Target, an archease from the Terrabacteria group: MRTNPGGYRTFDHTADIGLEAWGPTLAEALRAAADGLQALLVRAGPVRERVRRKFNVRAPDVAALTVAWLNELIFAFDVDFLVFRRFEVRAAAPTELTALGYGETVDRSRHQVGTAVKAATYHDLVVAVDPATTRIRVVLDV

Starting design, a 90-residue minibinder: DEEVERALRHLRVLERRLRRNVRRGDRRAIVADFLSFYNHLAKAMELVDPSDFGELEEMYRELYRIVERYAGDLIDLREVDEMFERLLGR

Here is the predicted structure of the unmutated complex.
């Protein structure tokens, strides 16, 4: 099994949950953050690639882009009941990303819905873009 | 058209969430909802007839003023407005 470039982890943050994600590029770190969020939204049960959803996200800076990206995924879960198996992410600039998410509508008979994530927030937000790595630390309001 | 109706419904959901966060005093959530609103507005403008852009612009301008008043120091609103103007081709 091929490992994805980048990674993520979660951590406790008072009554909320923190998400750290990283990768060799901004796009890979943003993809890793999206993967981490999906793991919180669906605790168990395989997600199938039944539908494809296109995302176009713009924001005035990389911190805003990161929060907007994760909130687009939370919105897709809340309003469209979509969960994703994987993402393809492109970030040509710190102010714009495009992505494809591959997943399906939540099926309560197969998916164990996890943490009720309300929003990605700016609280203690870190987005560090270095030549060799990008690191994201975001607090998710639960 | 179902796609148009869905896009407009998403805008209304985000407007309501933003206004709720104003009442709660959650300034960072106000900013997050505004950026989500902008991105859904951009999608809606790809789908609707340009003759309907005036109403969408009015929604944007109203929410822009709210964000400016309650959370303007947390986001570069001038940059967002430049993004919006380019979206309109102006």
């Amino acid at each position: 099994m091929r490992t994805n470039p980048g990674g993520y982890r979660t951590f406790d943050h008072t009554a909320d949950i923190g998400l750290e994600a990283w990768g060799p590029t901004l796009a890979e770190a943003l993809r890793a953050a999206a993967d981490g969020l999906q793991a919180l939204l669906v605790r168990a049960g395989p997600v199938r690639e039944r539908v494809r959803r296109k995302f176009n996200v713009r924001a005035p800076d990389v911190a805003a882009l990161t929060v907007a990206w994760l909130n687009e995924l939370i919105f897709a879960f809340d309003v469209d009941f979509l969960v994703f198996r994987r993402f393809e992410v492109r970030a040509a600039a710190p102010t714009e990303l495009t992505a494809l998410g591959y997943g399906e509508t939540v099926d309560r008979s197969r998916h164990q819905v996890g943490t009720a994530v309300k929003a990605a927030t700016y609280h203690d937000l870190v987005v560090a873009v270095d030549p060799a790595t990008t690191r994201i630390r975001v607090v998710l309001d639960v | 058209d179902e796609e148009v109706e869905r896009a407009l419904r998403h805008l209304r959901v985000l407007e309501r969430r933003l206004r709720r966060n104003v009442r709660r005093g959650d300034r960072r959530a106000i900013v997050a909802d505004f950026l989500s609103f902008y991105n859904h507005l951009a999608k809606a403008m790809e789908l609707v007839d340009p003759s309907d852009f005036g109403e969408l612009e009015e929604m944007y301008r109203e929410l822009y003023r709210i964000v400016e008043r309650y959370a303007g120091d947390l986001i570069d609103l001038r940059e967002v407005d430049e993004m919006f103007e380019r979206l309109l081709g102006r």

The site on the target combines a strand, N56 to R58, and the loop residues A59 and P60 with a helical surface running from A64 to D80. That surface presents the aromatic ring of F75 among the acidic side chains of E72, D78 and D80. A separate target loop contributes Y122.

In the starting design, binder helix 1 sets H10, V13 and L14 against target F75. Helix 2 reaches from target Y122 to the strand and to E72, while helix 4 covers target R58 to P60. All structures and effects on binding described here are computed predictions, not laboratory measurements. Each variant is made from the running best and compared with it.

## L35A

The prediction for L35A is impaired binding to the target. Binder L35, on helix 2, rests against target P60 and A64, whereas alanine keeps no consistent contact there. Binder V80 also loses its contact with target P60. The likely cost is lost hydrophobic packing, since a single methyl group cannot fill the space a leucine leaves. The starting design stays the running best.

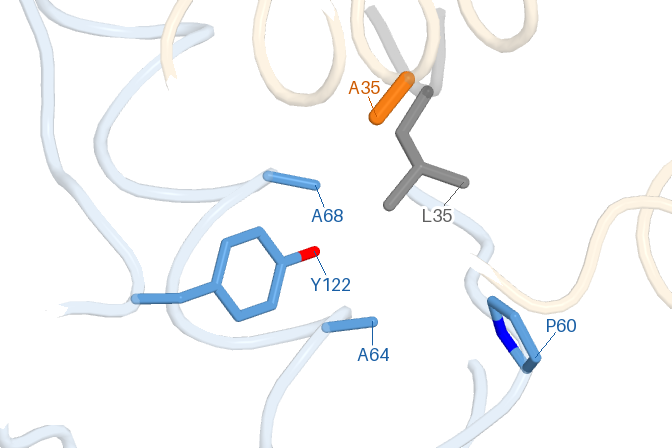
Binder L35A is shown with the old side chain in gray, the new one in orange, and target P60, A64, A68 and Y122 in blue. Here and below, any dashes link polar atoms that lie close in one sampled model; the text goes by what most predictions agree on, which may be fewer bonds.

## H40V

Given H40V, predicted binding drops. Binder H40, on helix 2, does two jobs: it hydrogen bonds to target E72 and lies against target F75. Valine does neither and only grazes E72. Binder K43 picks up a salt bridge to that glutamate, but this apparently falls short of replacing the histidine, which is retained.

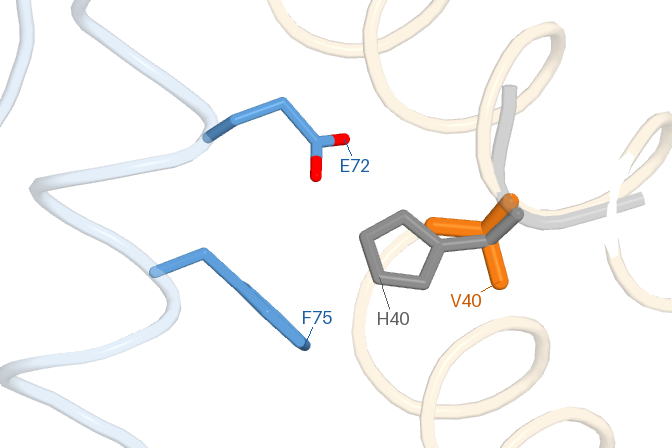
Binder H40V is shown beside target E72 and F75.

## M83Q

After M83Q, the binder is expected to hold the target far more loosely than the running best does. Binder M83, on helix 4, lies across target R58 and A59. With glutamine the binder cannot be placed reliably, so there are no new contacts to interpret. Glutamine has a similar length but ends in a polar amide, which suggests that the nonpolar character of methionine matters here.

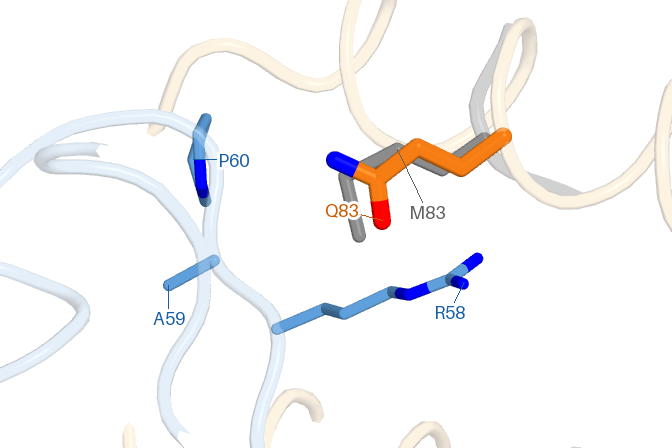
The M83Q variant is laid onto the earlier design's pose, with target R58, A59 and P60.

## D33A

Bearing D33A, the binder is predicted to bind more strongly. Neither aspartate nor alanine at this helix 2 position makes a lasting contact with the target, but binder R17 gains a salt bridge to target D78. The benefit is presumably indirect: alanine favors a helix more than aspartate does, and removing the charge may leave R17 freer to engage the target. D33A is carried forward.

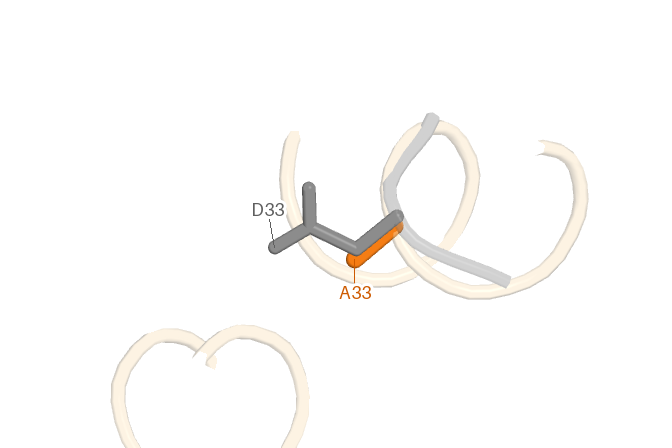
Binder D33A is shown with no target residue close enough to be drawn.

## K43N

For K43N, the computed result is improved binding. In the running best, binder K43 on helix 2 has no persistent target contact, and asparagine makes none either, so the contacts do not explain the gain. The lysine does lie near target R53 in the starting design, making relief of charge repulsion one possibility. K43N joins D33A in the running best.

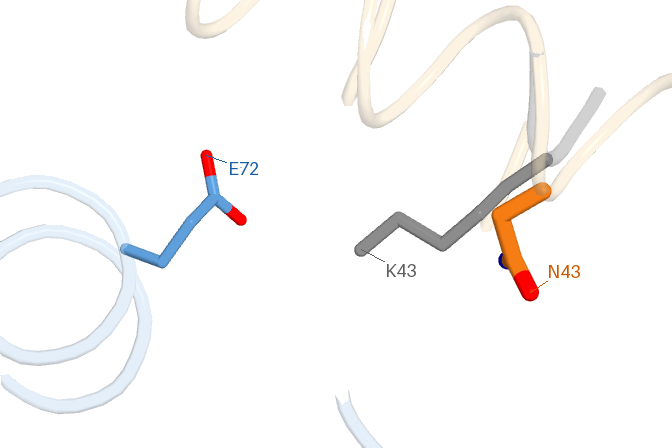
Binder K43N is shown with target E72.

## R28Y

With R28Y, modelled binding rises. Both side chains at this helix 2 position sit against target Y122, and binder I75, in a loop, gains a contact with target P60. An aromatic ring may offer Y122 a broader, less mobile partner than arginine does. The mutation is kept, making the running best R28Y+D33A+K43N.

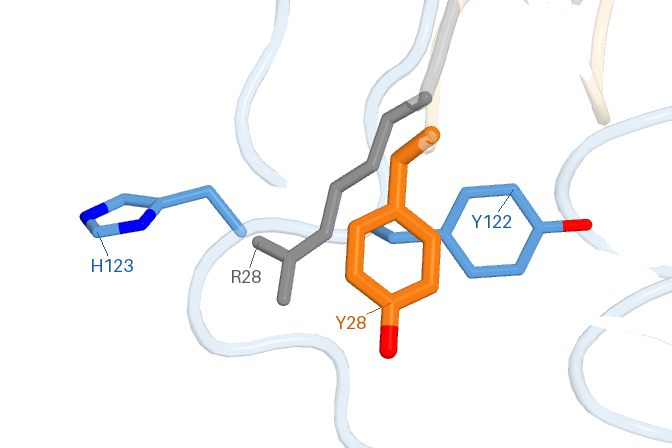
Binder R28Y is shown next to target Y122 and H123.

## H40I

After H40I, the predicted hold on the target is far looser than that of the running best. Isoleucine preserves the contact with target F75, which binder R17 now also reaches, but it cannot hydrogen bond to target E72. As with valine, that missing bond is the probable cause. The larger penalty here might reflect the absence of binder K43, which pairs with E72 in the valine variant.

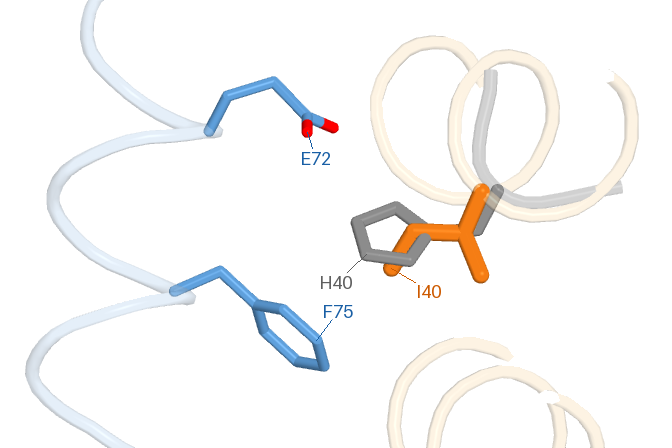
Binder H40I is shown with target E72 and F75.

## V13L

Carrying V13L, the binder binds with essentially unchanged predicted strength. Leucine on helix 1 meets target F75 just as valine does. Target D80 swaps partners, losing its hydrogen bond with binder H10 and gaining a salt bridge with binder R6, and these changes may roughly cancel. The running best keeps valine.

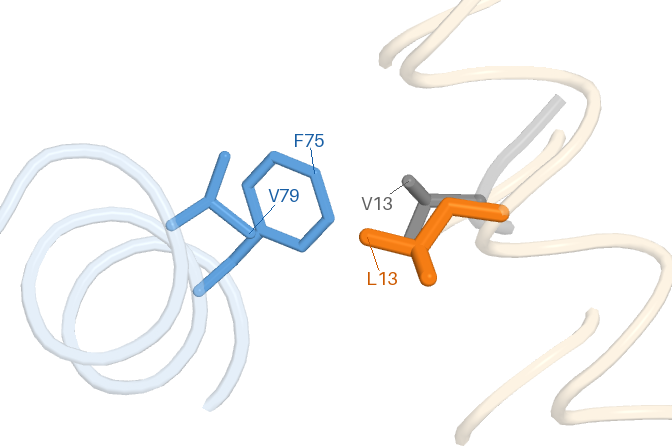
Binder V13L is shown beside target F75 and V79.

## L14P

The prediction for L14P is largely unaltered binding. Binder L14 leans on target F75, while proline only brushes it, suggesting that this contact contributes little. Proline lacks the backbone NH that a helix uses for hydrogen bonding, so the tolerance is surprising and is no assurance that helix 1 would fold as well. The mutation is not kept.

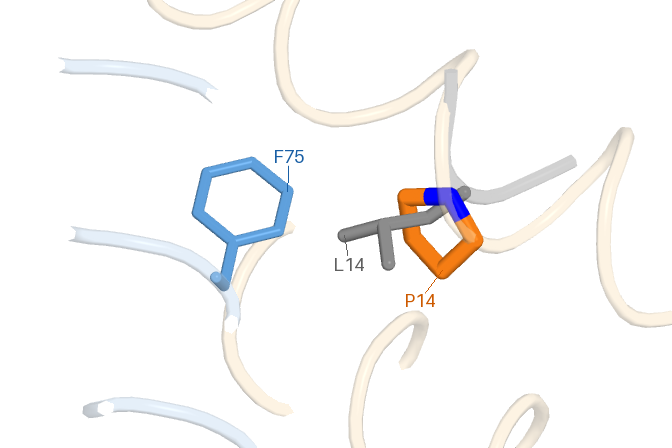
Binder L14P is shown with target F75.

## N39R

Given N39R, computed binding drops sharply. Binder N39, on helix 2, fits against target V57 and hydrogen bonds to the backbone of target R58. The arginine variant yields no trustworthy arrangement of the complex. A bond to a strand backbone demands a particular distance and direction, which a long, charged side chain probably cannot meet in this space.

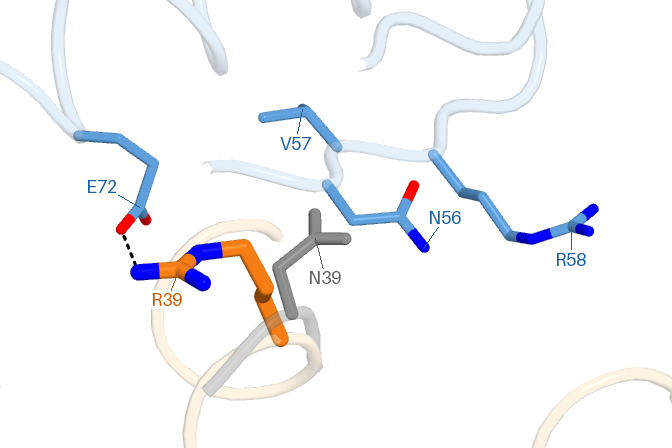
Binder N39R is shown with target N56, V57, R58 and E72.

## S36H

After S36H, the binder is modelled to hold on much more loosely than the running best. Binder S36, on helix 2, only skims target N71 and E72. Histidine presses against target N71 and F75, and binder A32 gains a contact with target Y122. However, binder H10 loses its bond to target D80, and binder V13 leaves target F75. The bulky ring seems to make its contacts at the expense of helix 1.

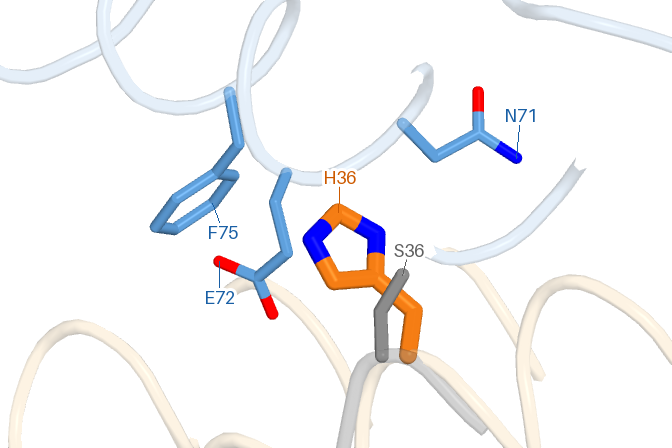
Binder S36H is shown among target N71, E72 and F75.

## L35Y

Bearing L35Y, the binder is expected to bind less strongly. In the running best, binder L35 contacts target P60, and tyrosine reaches both P60 and A64. Yet binder I75 and V80 come away from target P60, and binder M83 from target R58. Where alanine appears too small, tyrosine appears large enough to disturb the seating of helix 4.

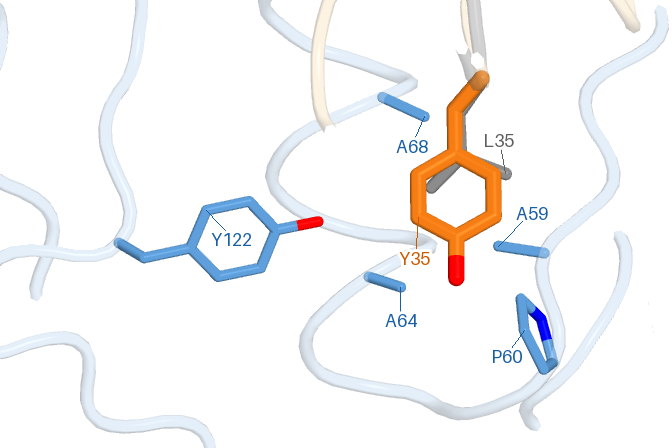
Binder L35Y is shown with target A59, P60, A64, A68 and Y122.

## H10I

For H10I, the computed result is impaired binding. Binder H10, on helix 1, touches target F75 and V79 and hydrogen bonds to target D80, whereas isoleucine keeps only F75. Binder V13 also loses target F75, and binder R17 its salt bridge to target D78. New contacts from binder R6 to target D80 and from binder Y28 to target H123 apparently do not cover these losses.

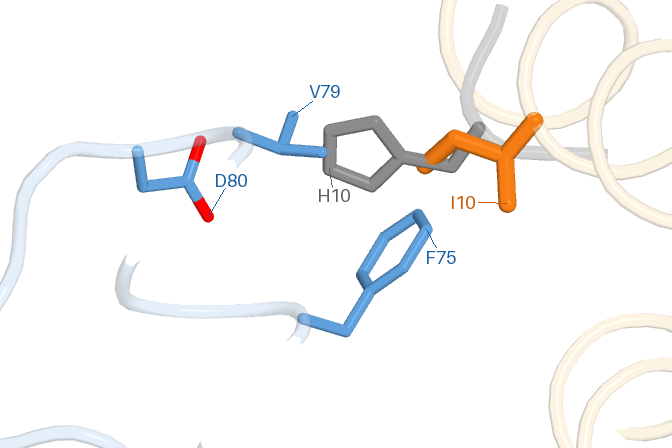
Binder H10I is shown beside target F75, V79 and D80.

## E79Q

With E79Q, predicted binding stays about level. Glutamine on helix 4 keeps the glutamate's contact with target P60 and adds a hydrogen bond to its backbone, as an amide donor can. Meanwhile binder I75 loses contact with that proline, perhaps offsetting the new bond. The running best retains glutamate.

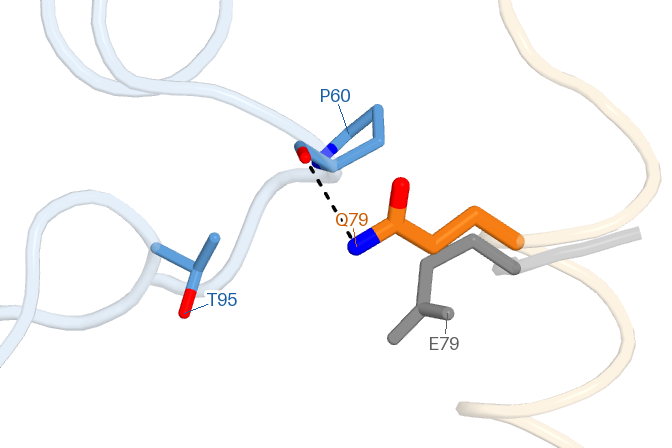
Binder E79Q is shown with target P60 and T95.

## H40Y

After H40Y, the expected grip on the target is far weaker than that of the running best. Tyrosine lies against target E72 and F75 but forms no hydrogen bond to E72. Binder R17 gains a contact with target F75, while binder H10 loses its bond to target D80. Valine, isoleucine and tyrosine all give up the E72 bond, which points to histidine's compact, polar ring as the feature that counts.

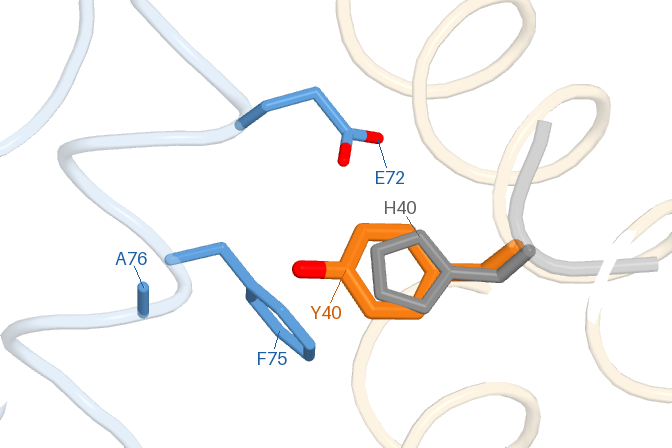
Binder H40Y is shown next to target E72, F75 and A76.

## N39H

Carrying N39H, the binder is predicted to bind much less strongly. Histidine contacts target N56, V57 and E72, hydrogen bonding to E72 and the N56 backbone, but the bond to the target R58 backbone is gone. Binder L35 gains target Y122, and binder I75 loses target P60. Together with the arginine result, this suggests that asparagine's exact fit to the strand is worth more than the alternative contacts.

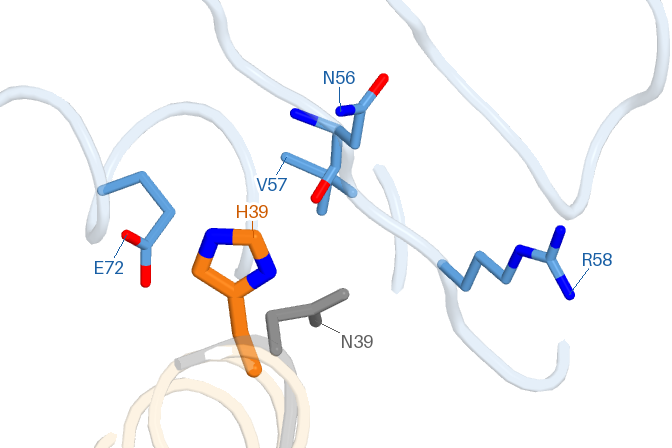
Binder N39H is shown with target N56, V57, R58 and E72.

## L35V

The prediction for L35V is roughly unaltered binding. Valine rests on target A59 where leucine rests on target P60, and the other contacts hold. Set beside alanine and tyrosine, it implies that a medium-sized aliphatic side chain suffices to reach this target loop without crowding it. Leucine stays in the running best.

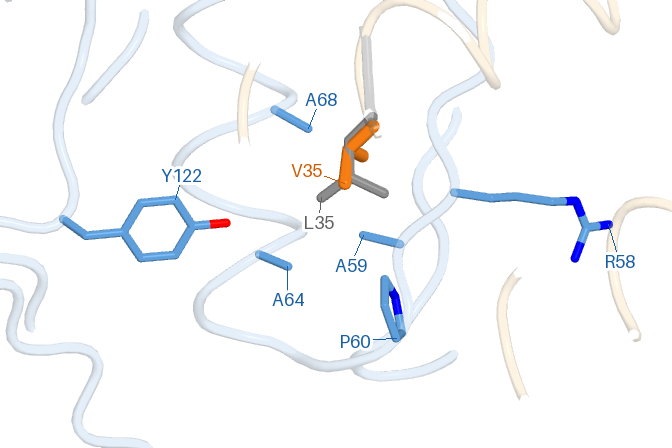
Binder L35V is shown with target R58, A59, P60, A64, A68 and Y122.

## H10F

Given H10F, modelled binding drops. Phenylalanine keeps the contacts with target F75 and V79 but cannot hydrogen bond to target D80. As with isoleucine, binder R6 pairs with target D80, binder Y28 reaches target H123, and binder V13 loses target F75. The missing bond may not be the whole explanation, since V13L loses it at no evident cost; disturbed packing around F75 probably contributes.

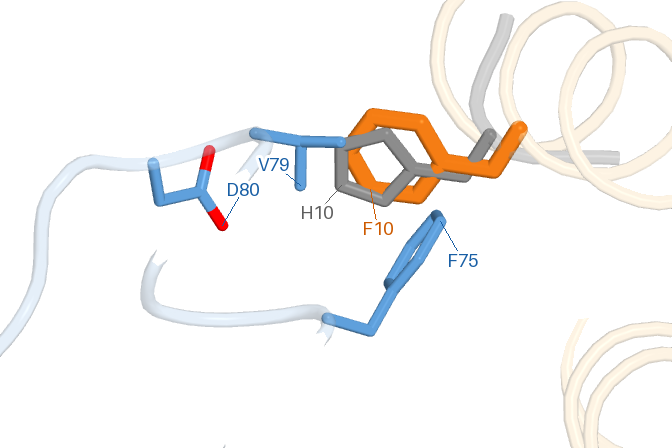
Binder H10F is shown beside target F75, V79 and D80.

## M83Y

After M83Y, the binder is computed to hold the target more loosely than the running best does. Tyrosine lies along target R58 and hydrogen bonds to it, and binder Y38 also reaches that arginine. However, the contact with target A59 disappears, and binder V80 leaves target P60. Flexible, nonpolar methionine seems to suit this surface better than either a rigid ring or glutamine's amide.

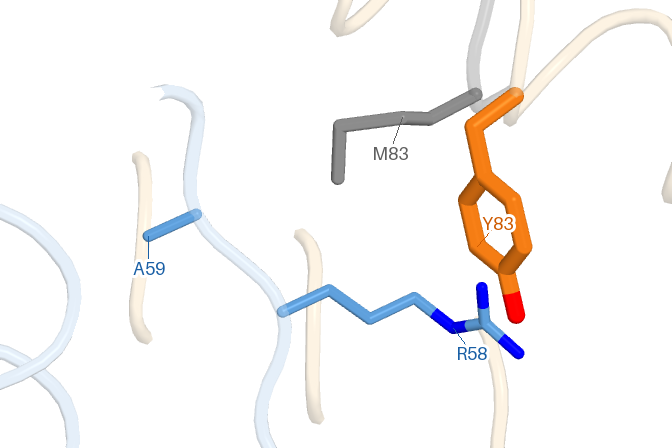
Binder M83Y is shown with target R58 and A59.

## The final design and what the target favors

The overall best design is R28Y+D33A+K43N: DEEVERALRHLRVLERRLRRNVRRGDRYAIVAAFLSFYNHLANAMELVDPSDFGELEEMYRELYRIVERYAGDLIDLREVDEMFERLLGR

Its predicted binding is far better than that of the starting design, and its interface is modelled with confidence. Of its mutations, only R28Y makes a steady contact with the target.

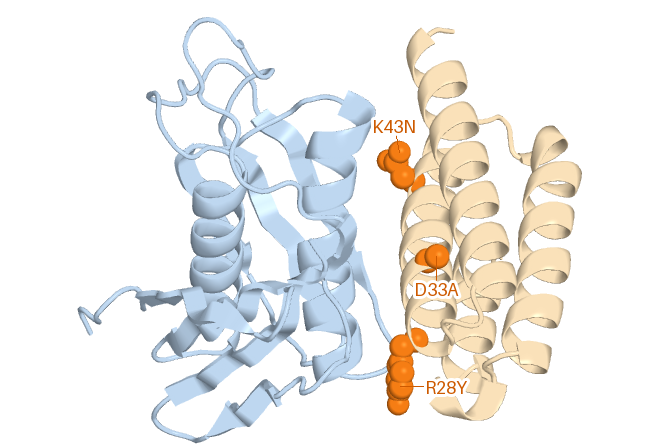
The whole final complex is shown with the target in pale blue, the binder in pale orange, and the side chains that differ from the start as orange spheres.

The predictions favor precisely fitted polar residues on binder helix 2: asparagine at 39 to bond with the target R58 backbone, and histidine at 40 to bond with target E72 while touching F75. Every replacement tried at these positions lowers predicted binding, even one that adds hydrogen bonds. On helix 1, histidine is preferred at binder position 10, where it spans target F75, V79 and D80, and binder R17 adds a salt bridge to target D78.

Around these, the predictions favor nonpolar surfaces of matching size: methionine at binder position 83 over target R58 and A59, leucine or valine at 35 against target A59 or P60, and tyrosine over arginine at 28 beside target Y122. Outside the direct contacts, alanine at binder position 33 and asparagine at 43 do better than the original charged residues. Binder positions 13, 14 and 79 tolerate the mutations tried without benefiting.

The changes to avoid, on this computed evidence, are added bulk at binder positions 35, 36 and 39, truncation to alanine at 35, an amide or aromatic ring at 83, and trading either interface histidine for a side chain that offers packing alone.